# Reading a nanobody interface with a Pseudomonadota transporter

The target is a transporter from Pseudomonadota, possibly just one of its domains.

Target sequence: MSAPQPKNPLHGFTLQQILELLLAQNGGFAGLAKQVKLNCFTNDPSINSSLKFLRKTPWARTEIEQLFIRQRLYQKTDQT

Starting nanobody, numbered sequentially along the chain: EVQLVESGGGLVQAGGSLRLSCVASGIILSGRVTAWYRQPPGNERDWVATILGDLKLYADSVKGRFTVSRDNAKNTLYLQMNSLEPEDTATYYCWDTKSQIWGQGTLVTVSS

Modelled complex:
Amino acid sequence: MSAPQPKNPLHGFTLQQILELLLAQNGGFAGLAKQVKLNCFTNDPSINSSLKFLRKTPWARTEIEQLFIRQRLYQKTDQT
Amino acid sequence: EVQLVESGGGLVQAGGSLRLSCVASGIILSGRVTAWYRQPPGNERDWVATILGDLKLYADSVKGRFTVSRDNAKNTLYLQMNSLEPEDTATYYCWDTKSQIWGQGTLVTVSS
Repeated sequence: MSAPQPKNPLHGFTLQQILELLLAQNGGFAGLAKQVKLNCFTNDPSINSSLKFLRKTPWARTEIEQLFIRQRLYQKTDQT
Repeated sequence: EVQLVESGGGLVQAGGSLRLSCVASGIILSGRVTAWYRQPPGNERDWVATILGDLKLYADSVKGRFTVSRDNAKNTLYLQMNSLEPEDTATYYCWDTKSQIWGQGTLVTVSS
């Protein structure tokens, strides 16, 4: 019927990779800030400052992880 | 200091192929999250493809027709575009996530 999906779509991705793939998908911090309203993306944003914030802030990390899933950045169908 | 320079654009007939190049200086592309975008005339930039190591992701509109790749020896990102359609007409940009730098773009025009 349908192809199997990974049980944990975040498996194999570090938080840094998740953030960088989201940035690449959304045209940088300006674009990502339109998708997710987090101060770390609007107030002098950088990858390092954003990672520090996300590592300390579970609700924000969850928001980022959910966006990663919604944008289907976890799909690795090219292994076939 | 950090620069990305796209090339390989031009006029091509529908059904044709082009290969775009993005030569990087000031950074080493290997291991970086880099991407191709395109901006159709009068529209916003749209994401096309992303590469991170062996991971390659594509917009649904180009999947199966476009292939992103990287030549580490030449520090160059490529976009192979096959089965081109008029809707693929756009200025194509490469993007490096860590530096937040865009290239200047290369125009691709697909005619019927």

All structures and binding outcomes here are computed predictions, and none comes from an experiment.

## CDR2 and its neighbouring loops

What happens when the starting nanobody, our first reference, takes Leu52Val in CDR2 and Lys98Asn in CDR3?

Result: The pair is predicted to impair binding severely, so the reference stays. Binder Leu52 originally rests against target Gln17 and Leu21, and binder Lys98 against target Ile47. Both replacements are shorter and may fail to reach, but the variant cannot be placed reliably, so its contacts are unknown.

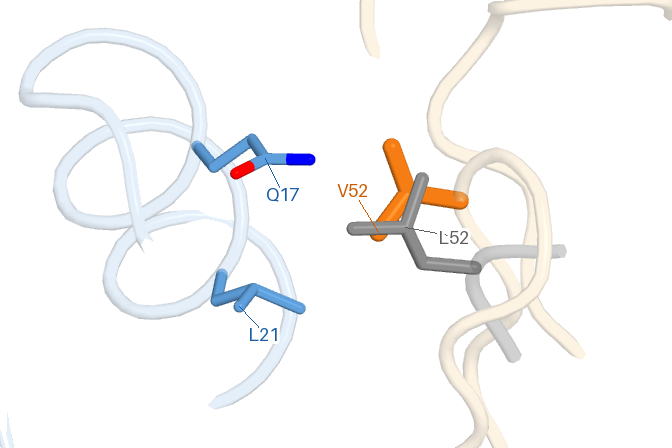
Leu52Val beside target Gln17 and Leu21, with the old side chain gray, the new one orange and target residues blue. Throughout, dashed lines are the polar contacts of just the one model drawn; only those that persist from model to model count as bonds in the text.

How does CDR2 respond to Thr50Asn, Leu52Phe and Lys56Arg together?

Result: Predicted binding is greatly impaired, and the set is dropped. Binder Phe52 meets the same target residues as leucine, and position 56 stays out of contact. Where binder Thr50 only grazes the target, Asn50 presses on target Ala24 and hydrogen-bonds to Gln25. Framework Tyr37 loses its side-chain contact with that alanine and its bond to the Gln25 backbone, so the new interactions may come at the expense of existing ones.

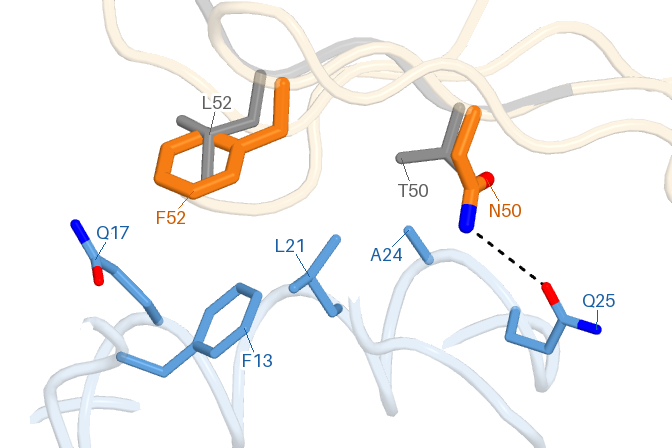
Leu52Phe and Thr50Asn with target Phe13, Gln17, Leu21, Ala24 and Gln25.

What about one substitution in each loop: Val33Ile, Asp54Asn and Thr97Arg?

Result: This step is predicted to impair binding sharply and is discarded. In the reference, binder Val33 and Thr97 sit against a target helix, the first at Glu20 and Leu21, the second at Glu20 and Leu23. Binder Asp54 has no lasting partner. Larger side chains may crowd the helix, though no dependable complex emerges to show it.

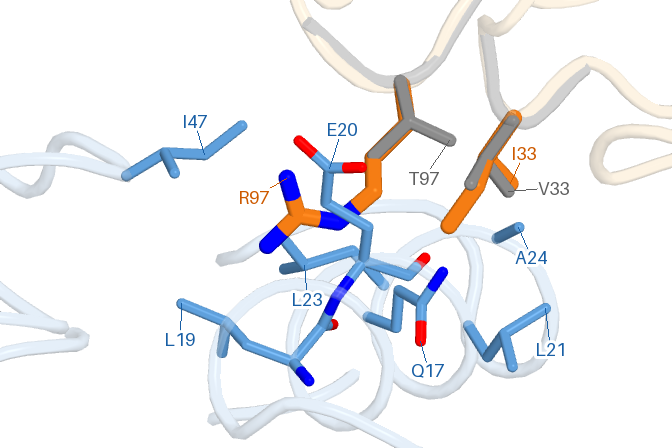
Thr97Arg and Val33Ile laid onto the earlier design's pose, near target Glu20, Leu21, Leu23 and Ala24.

How does Val33Ile fare alongside Asp54His and Lys56Asp instead?

Result: Modelled binding is again heavily impaired, and the reference holds. The variant finds no convincing position on the target. Of these binder residues only Val33 has steady contacts to begin with, which casts suspicion on isoleucine's extra carbon, although the charge changes in CDR2 could also matter.

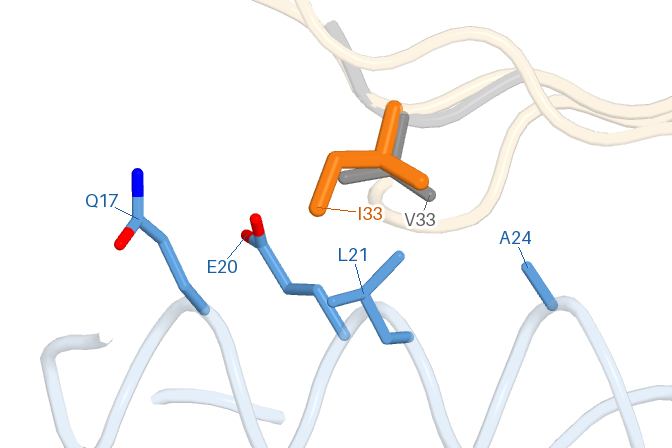
Val33Ile with target Gln17, Glu20, Leu21 and Ala24.

What follows from Leu55Phe in CDR2 with Lys98His in CDR3?

Result: The two are predicted to impair binding and are not kept. Binder Phe55 retains leucine's contacts with target Phe13 and Leu21 and adds Tyr74 and Gln75. Binder His98 still touches target Ile47 and gains a hydrogen bond to Gln16. These added contacts do not explain the decline.

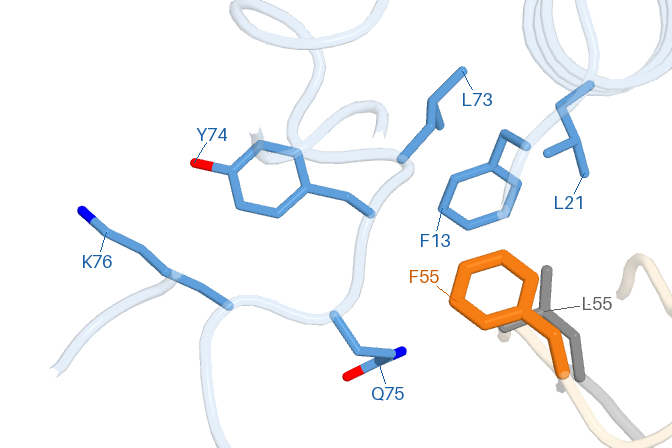
Leu55Phe among target Phe13, Leu21, Tyr74 and Gln75.

## Around the target helix at Glu20 to Ala24

What does Gln100Leu, in CDR3, do by itself?

Result: It is predicted to impair binding, so glutamine remains. Like glutamine, binder Leu100 touches only target Phe29. Elsewhere the binder gains contacts with target Leu23 and Ala24, while its Thr97 loses target Glu20. Simply making position 100 nonpolar does not appear to be enough.

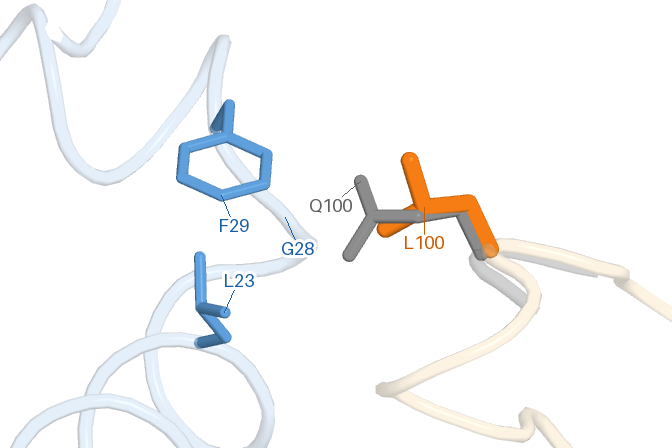
Gln100Leu beside target Leu23, Gly28 and Phe29.

And if CDR3 takes Lys98Pro with Gln100Phe?

Result: This combination is predicted to improve binding and becomes the reference. Binder Phe100 keeps target Phe29 and extends to Leu23 and Ile47, while Pro98 only brushes the isoleucine that lysine lay against. Binder Trp95 loses target Gly27. The ring plausibly spans a hydrophobic patch that leucine could not, and proline may stiffen the loop, but their contributions cannot be separated.

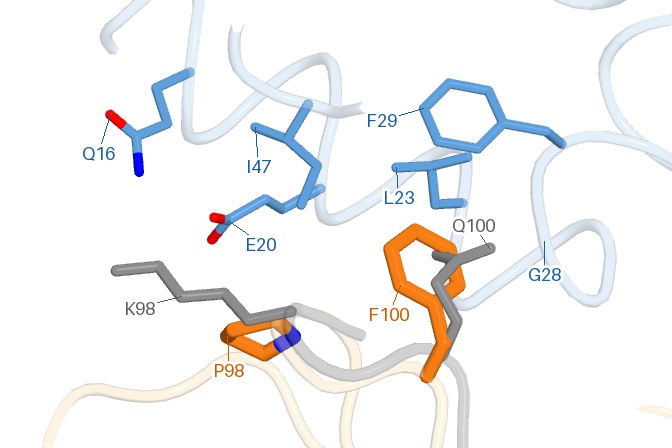
Gln100Phe and Lys98Pro with target Glu20, Leu23, Phe29 and Ile47.

What comes of Val33Arg in CDR1 with Leu52Tyr in CDR2?

Result: A large impairment of binding is predicted, and neither is retained. Binder Val33 and Leu52 both lie against target Leu21 in the reference, and the variant yields no trustworthy arrangement. Arginine could in principle pair with target Glu20, but bulky side chains with polar ends may fit poorly around the leucine.

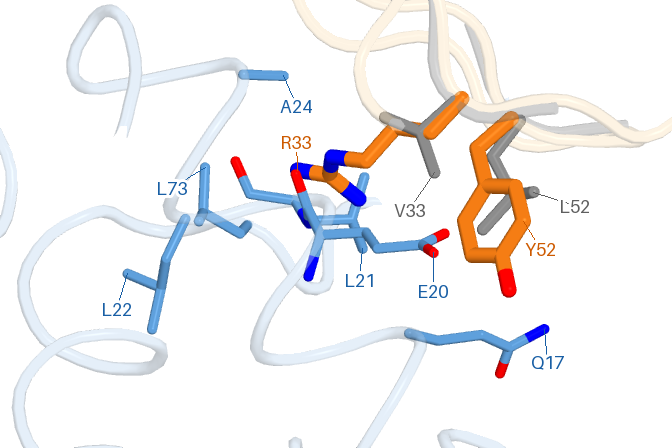
Val33Arg and Leu52Tyr laid onto the earlier design's pose, near target Gln17, Glu20 and Leu21.

What is the effect of Thr97Val, which exchanges a hydroxyl in CDR3 for a methyl?

Result: Predicted binding improves, and Val97 joins the reference. It keeps threonine's contacts with target Glu20 and Leu23 and adds Ala24, while binder Trp95 gains target Leu23 and Gly27. Valine has nearly the shape of threonine, so the benefit probably comes from presenting a nonpolar surface to a largely nonpolar stretch of helix.

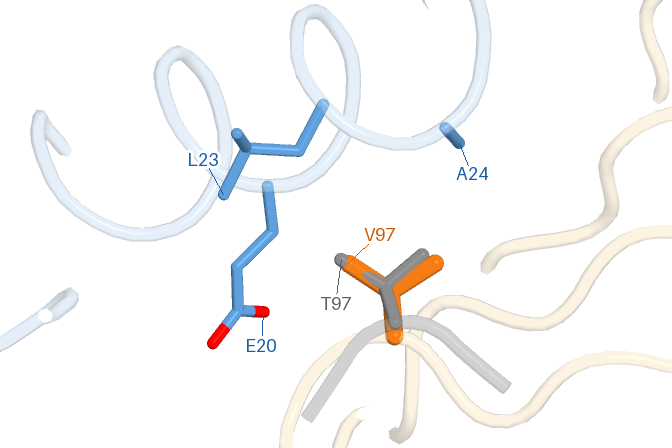
Thr97Val against target Glu20, Leu23 and Ala24.

## The rim of CDR2 and the base of CDR3

Does removing a charge from CDR2 with Asp54Gln make a difference?

Result: Predicted binding is essentially unchanged, and aspartate stays. Binder Asp54 has no steady partner in this reference, and Gln54 merely skims target Gln75, so there seems little to gain or lose.

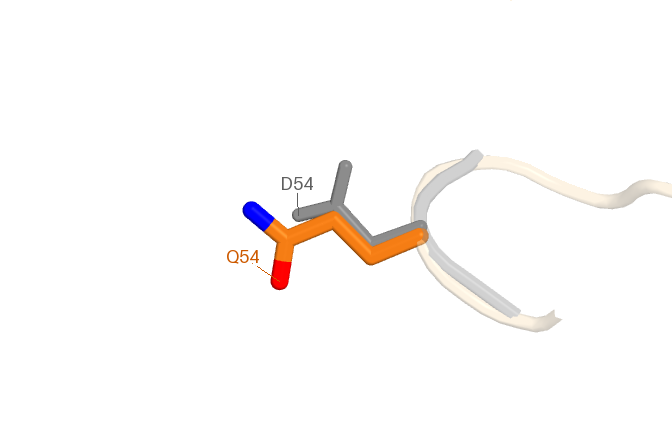
Asp54Gln, with no target residue close enough to be drawn.

How does the design respond to Tyr58Lys in CDR2 and Trp95Gln in CDR3?

Result: The step is predicted to impair binding and is set aside. Binder Trp95 covers target Leu23, Ala24, Gly27 and Gly28, whereas Gln95 holds none of them. Framework Tyr37 also loses hydrogen bonds to the backbone of target Gln25 and Gly27, though some contacts form elsewhere. Binder position 58 has no steady contact either way, making tryptophan the likelier loss: a broad ring suits the shallow surface left by alanine and glycine.

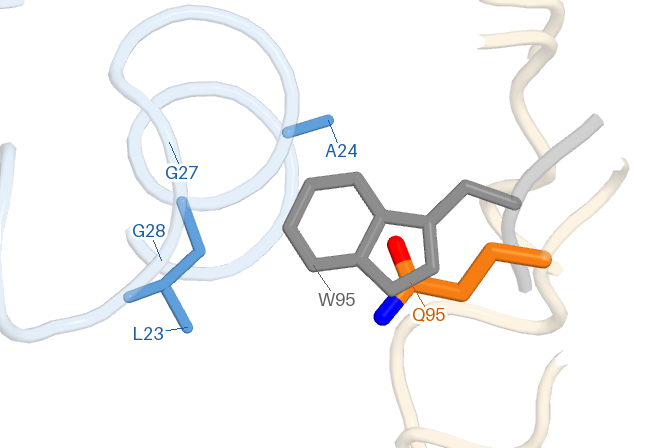
Trp95Gln with target Leu23, Ala24, Gly27 and Gly28.

## The target's C-terminal stretch and the adjoining helix face

What happens with Leu52Phe, Lys56Phe and Leu57Arg, all in CDR2?

Result: Together they are predicted to improve binding, and all enter the reference. Binder Phe52 adds target Phe13 to its contacts with Gln17 and Leu21. Where Lys56 hardly reaches the target, Phe56 lies against target Gln79 and hydrogen-bonds through its own backbone to Thr77. Binder Arg57 trades leucine's contact with target Leu73 for hydrogen bonds to the backbone of Gln71 and Arg72.

Binder Asp54 also forms a salt bridge with target Lys76, while binder Tyr37, Leu55 and Trp95 give up some contact. A better hold on the target's tail may explain the gain. Phe52 also appeared in a discarded step, so its company evidently matters.

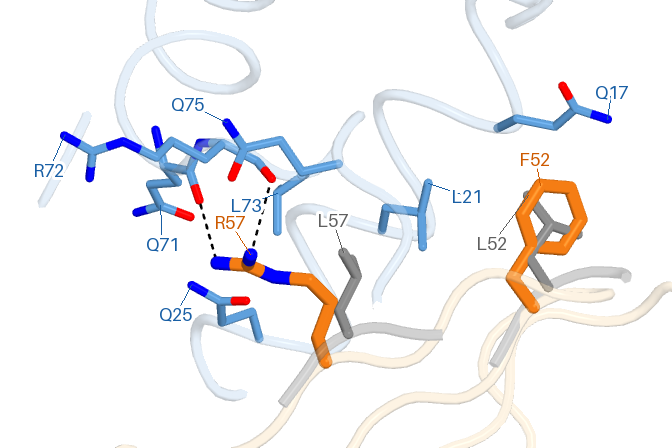
Leu57Arg and Leu52Phe with target Gln17, Leu21, Gln71, Arg72 and Leu73.

Where do Phe52Ile, Leu55Lys and Pro98Val lead?

Result: Binding is predicted to be severely impaired, so the reference stands. In it, binder Phe52 and Leu55 share target Phe13, Leu55 also meets Tyr74, and binder Pro98 rests on target Glu20. The variant has no reliable bound structure. Removing a ring and adding a charge may disrupt the hydrophobic cluster, and losing proline may loosen CDR3.

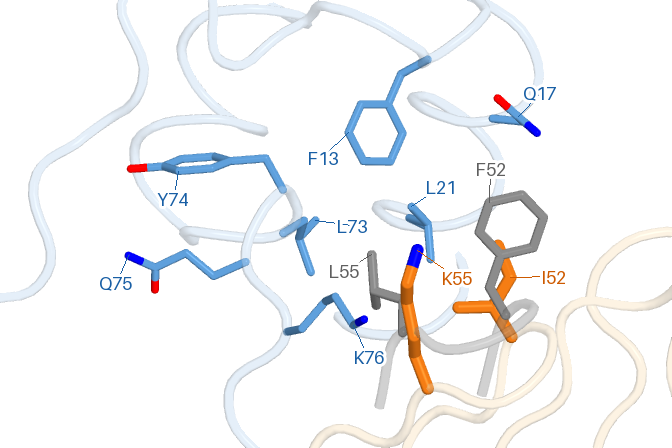
Leu55Lys and Phe52Ile near target Phe13, Gln17, Leu21 and Tyr74.

What about Phe56Leu, Arg57Asn and Pro98His?

Result: These are predicted to impair binding and are not carried forward. Binder Leu56 keeps the backbone bond to target Thr77 but loses Gln79. Binder Asn57 lacks arginine's bonds to target Gln71 and Arg72, perhaps because it is too short, and binder Phe52 slips off target Phe13. New hydrogen bonds from binder His98 to target Gln16 and Glu20 apparently do not compensate.

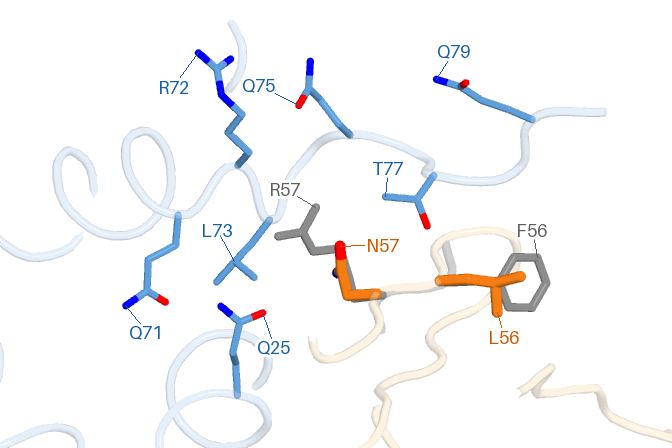
Arg57Asn and Phe56Leu with target Gln71, Arg72, Thr77 and Gln79.

How do Arg57Thr and Val97Phe fare as a pair?

Result: They greatly impair predicted binding and are rejected. No credible complex is obtained, so the reasons are inferred. Threonine probably cannot reach the target backbone that binder Arg57 holds, and phenylalanine may be too large for valine's place against target Glu20, Leu23 and Ala24.

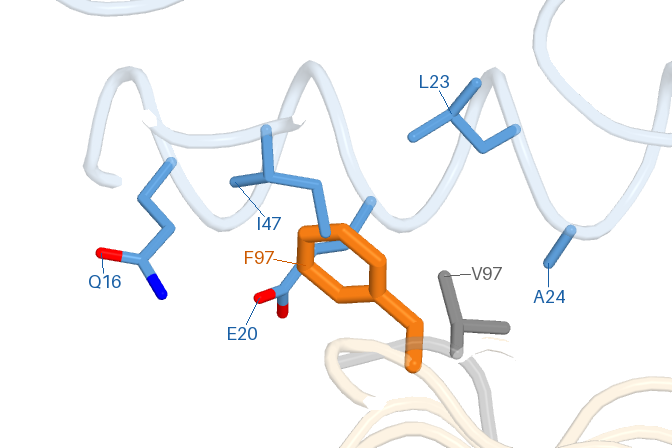
Val97Phe laid onto the earlier design's pose, near target Glu20, Leu23 and Ala24.

## Opposite target Leu21 and Ala24

What does Phe52Val do on its own?

Result: The substitution is predicted to impair binding, and phenylalanine stays. Binder Val52 touches only target Leu21, giving up Phe13 and Gln17, although binder Tyr58 gains target Thr77. This suggests that position 52 needs enough reach to span the patch.

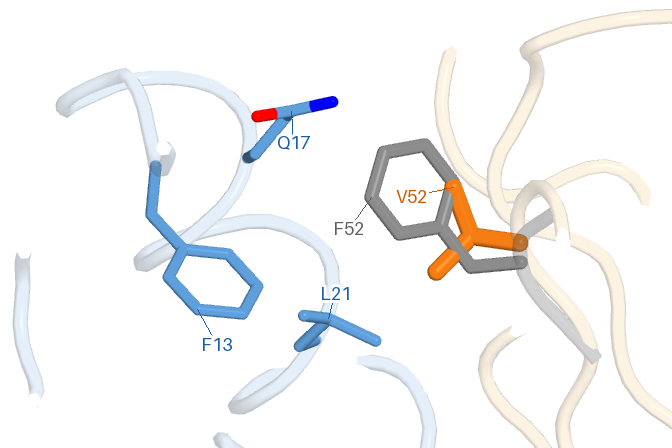
Phe52Val beside target Phe13, Gln17 and Leu21.

What is the effect of Ala35Gly, at the end of CDR1?

Result: Modelled binding is impaired, so alanine is kept. Binder Ala35 makes glancing contact with target Ala24, which glycine loses, and binder Tyr58 again picks up target Thr77. So small a change hardly explains the outcome, though glycine's flexibility may contribute.

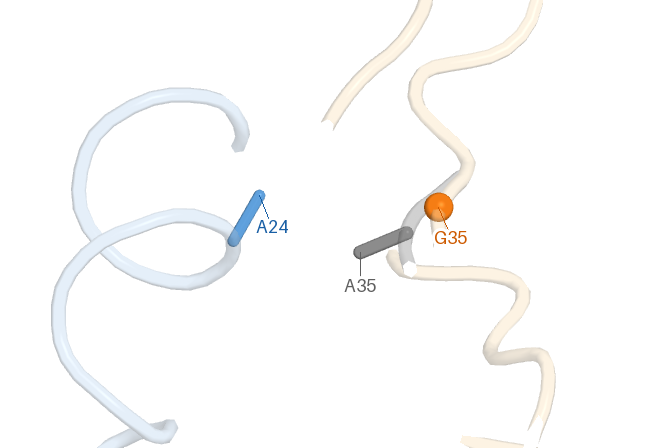
Ala35Gly opposite target Ala24.

## The whole interface

The best design carries Leu52Phe, Lys56Phe, Leu57Arg, Thr97Val, Lys98Pro and Gln100Phe, which together are predicted to improve binding greatly over the start.

Final sequence: EVQLVESGGGLVQAGGSLRLSCVASGIILSGRVTAWYRQPPGNERDWVATIFGDLFRYADSVKGRFTVSRDNAKNTLYLQMNSLEPEDTATYYCWDVPSFIWGQGTLVTVSS

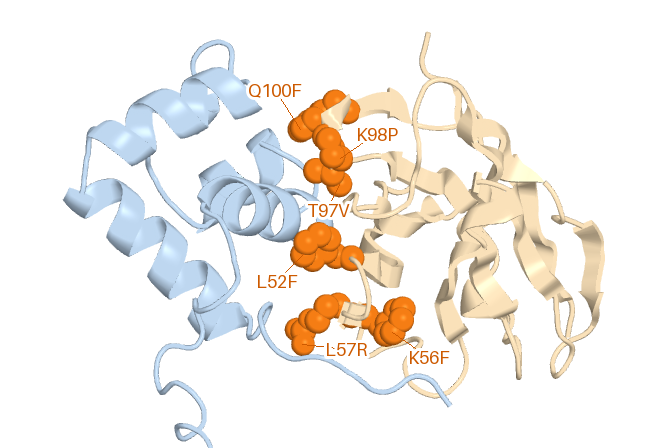
The final complex, with the target pale blue, the binder pale orange and side chains that differ from the start as orange spheres.

The predictions favor a closely fitted, nonpolar cover for the target surface from Gln17 to Phe29. On the binder, that means compact valines at 33 and 97, alanine over glycine at 35, and a broad tryptophan at 95, with framework Tyr37 hydrogen-bonding to the target backbone and Trp47 against target Gln25. Aromatic rings suit the flanks: binder Phe52, alongside Leu55, reaches target Phe13, and binder Phe100, accompanied by Pro98, spans target Leu23, Phe29 and Ile47.

Along the target's tail, the favored interactions are more polar. Binder Arg57 reaches the backbone of target Gln71 and Arg72, binder Asp54 pairs with target Lys76, and the backbone of binder Phe56 bonds to target Thr77. In the final model, binder Tyr58 and the backbone of Val68 also bond to target Gln79.

The predictions disfavor valine at binder position 52 and a lone change to leucine at 100. Combined substitutions also suggest avoiding extra bulk at 33 or 97, a charge at 55, short replacements for Arg57 and the loss of Trp95. Added contacts alone do not assure better predicted binding, particularly when established ones are displaced.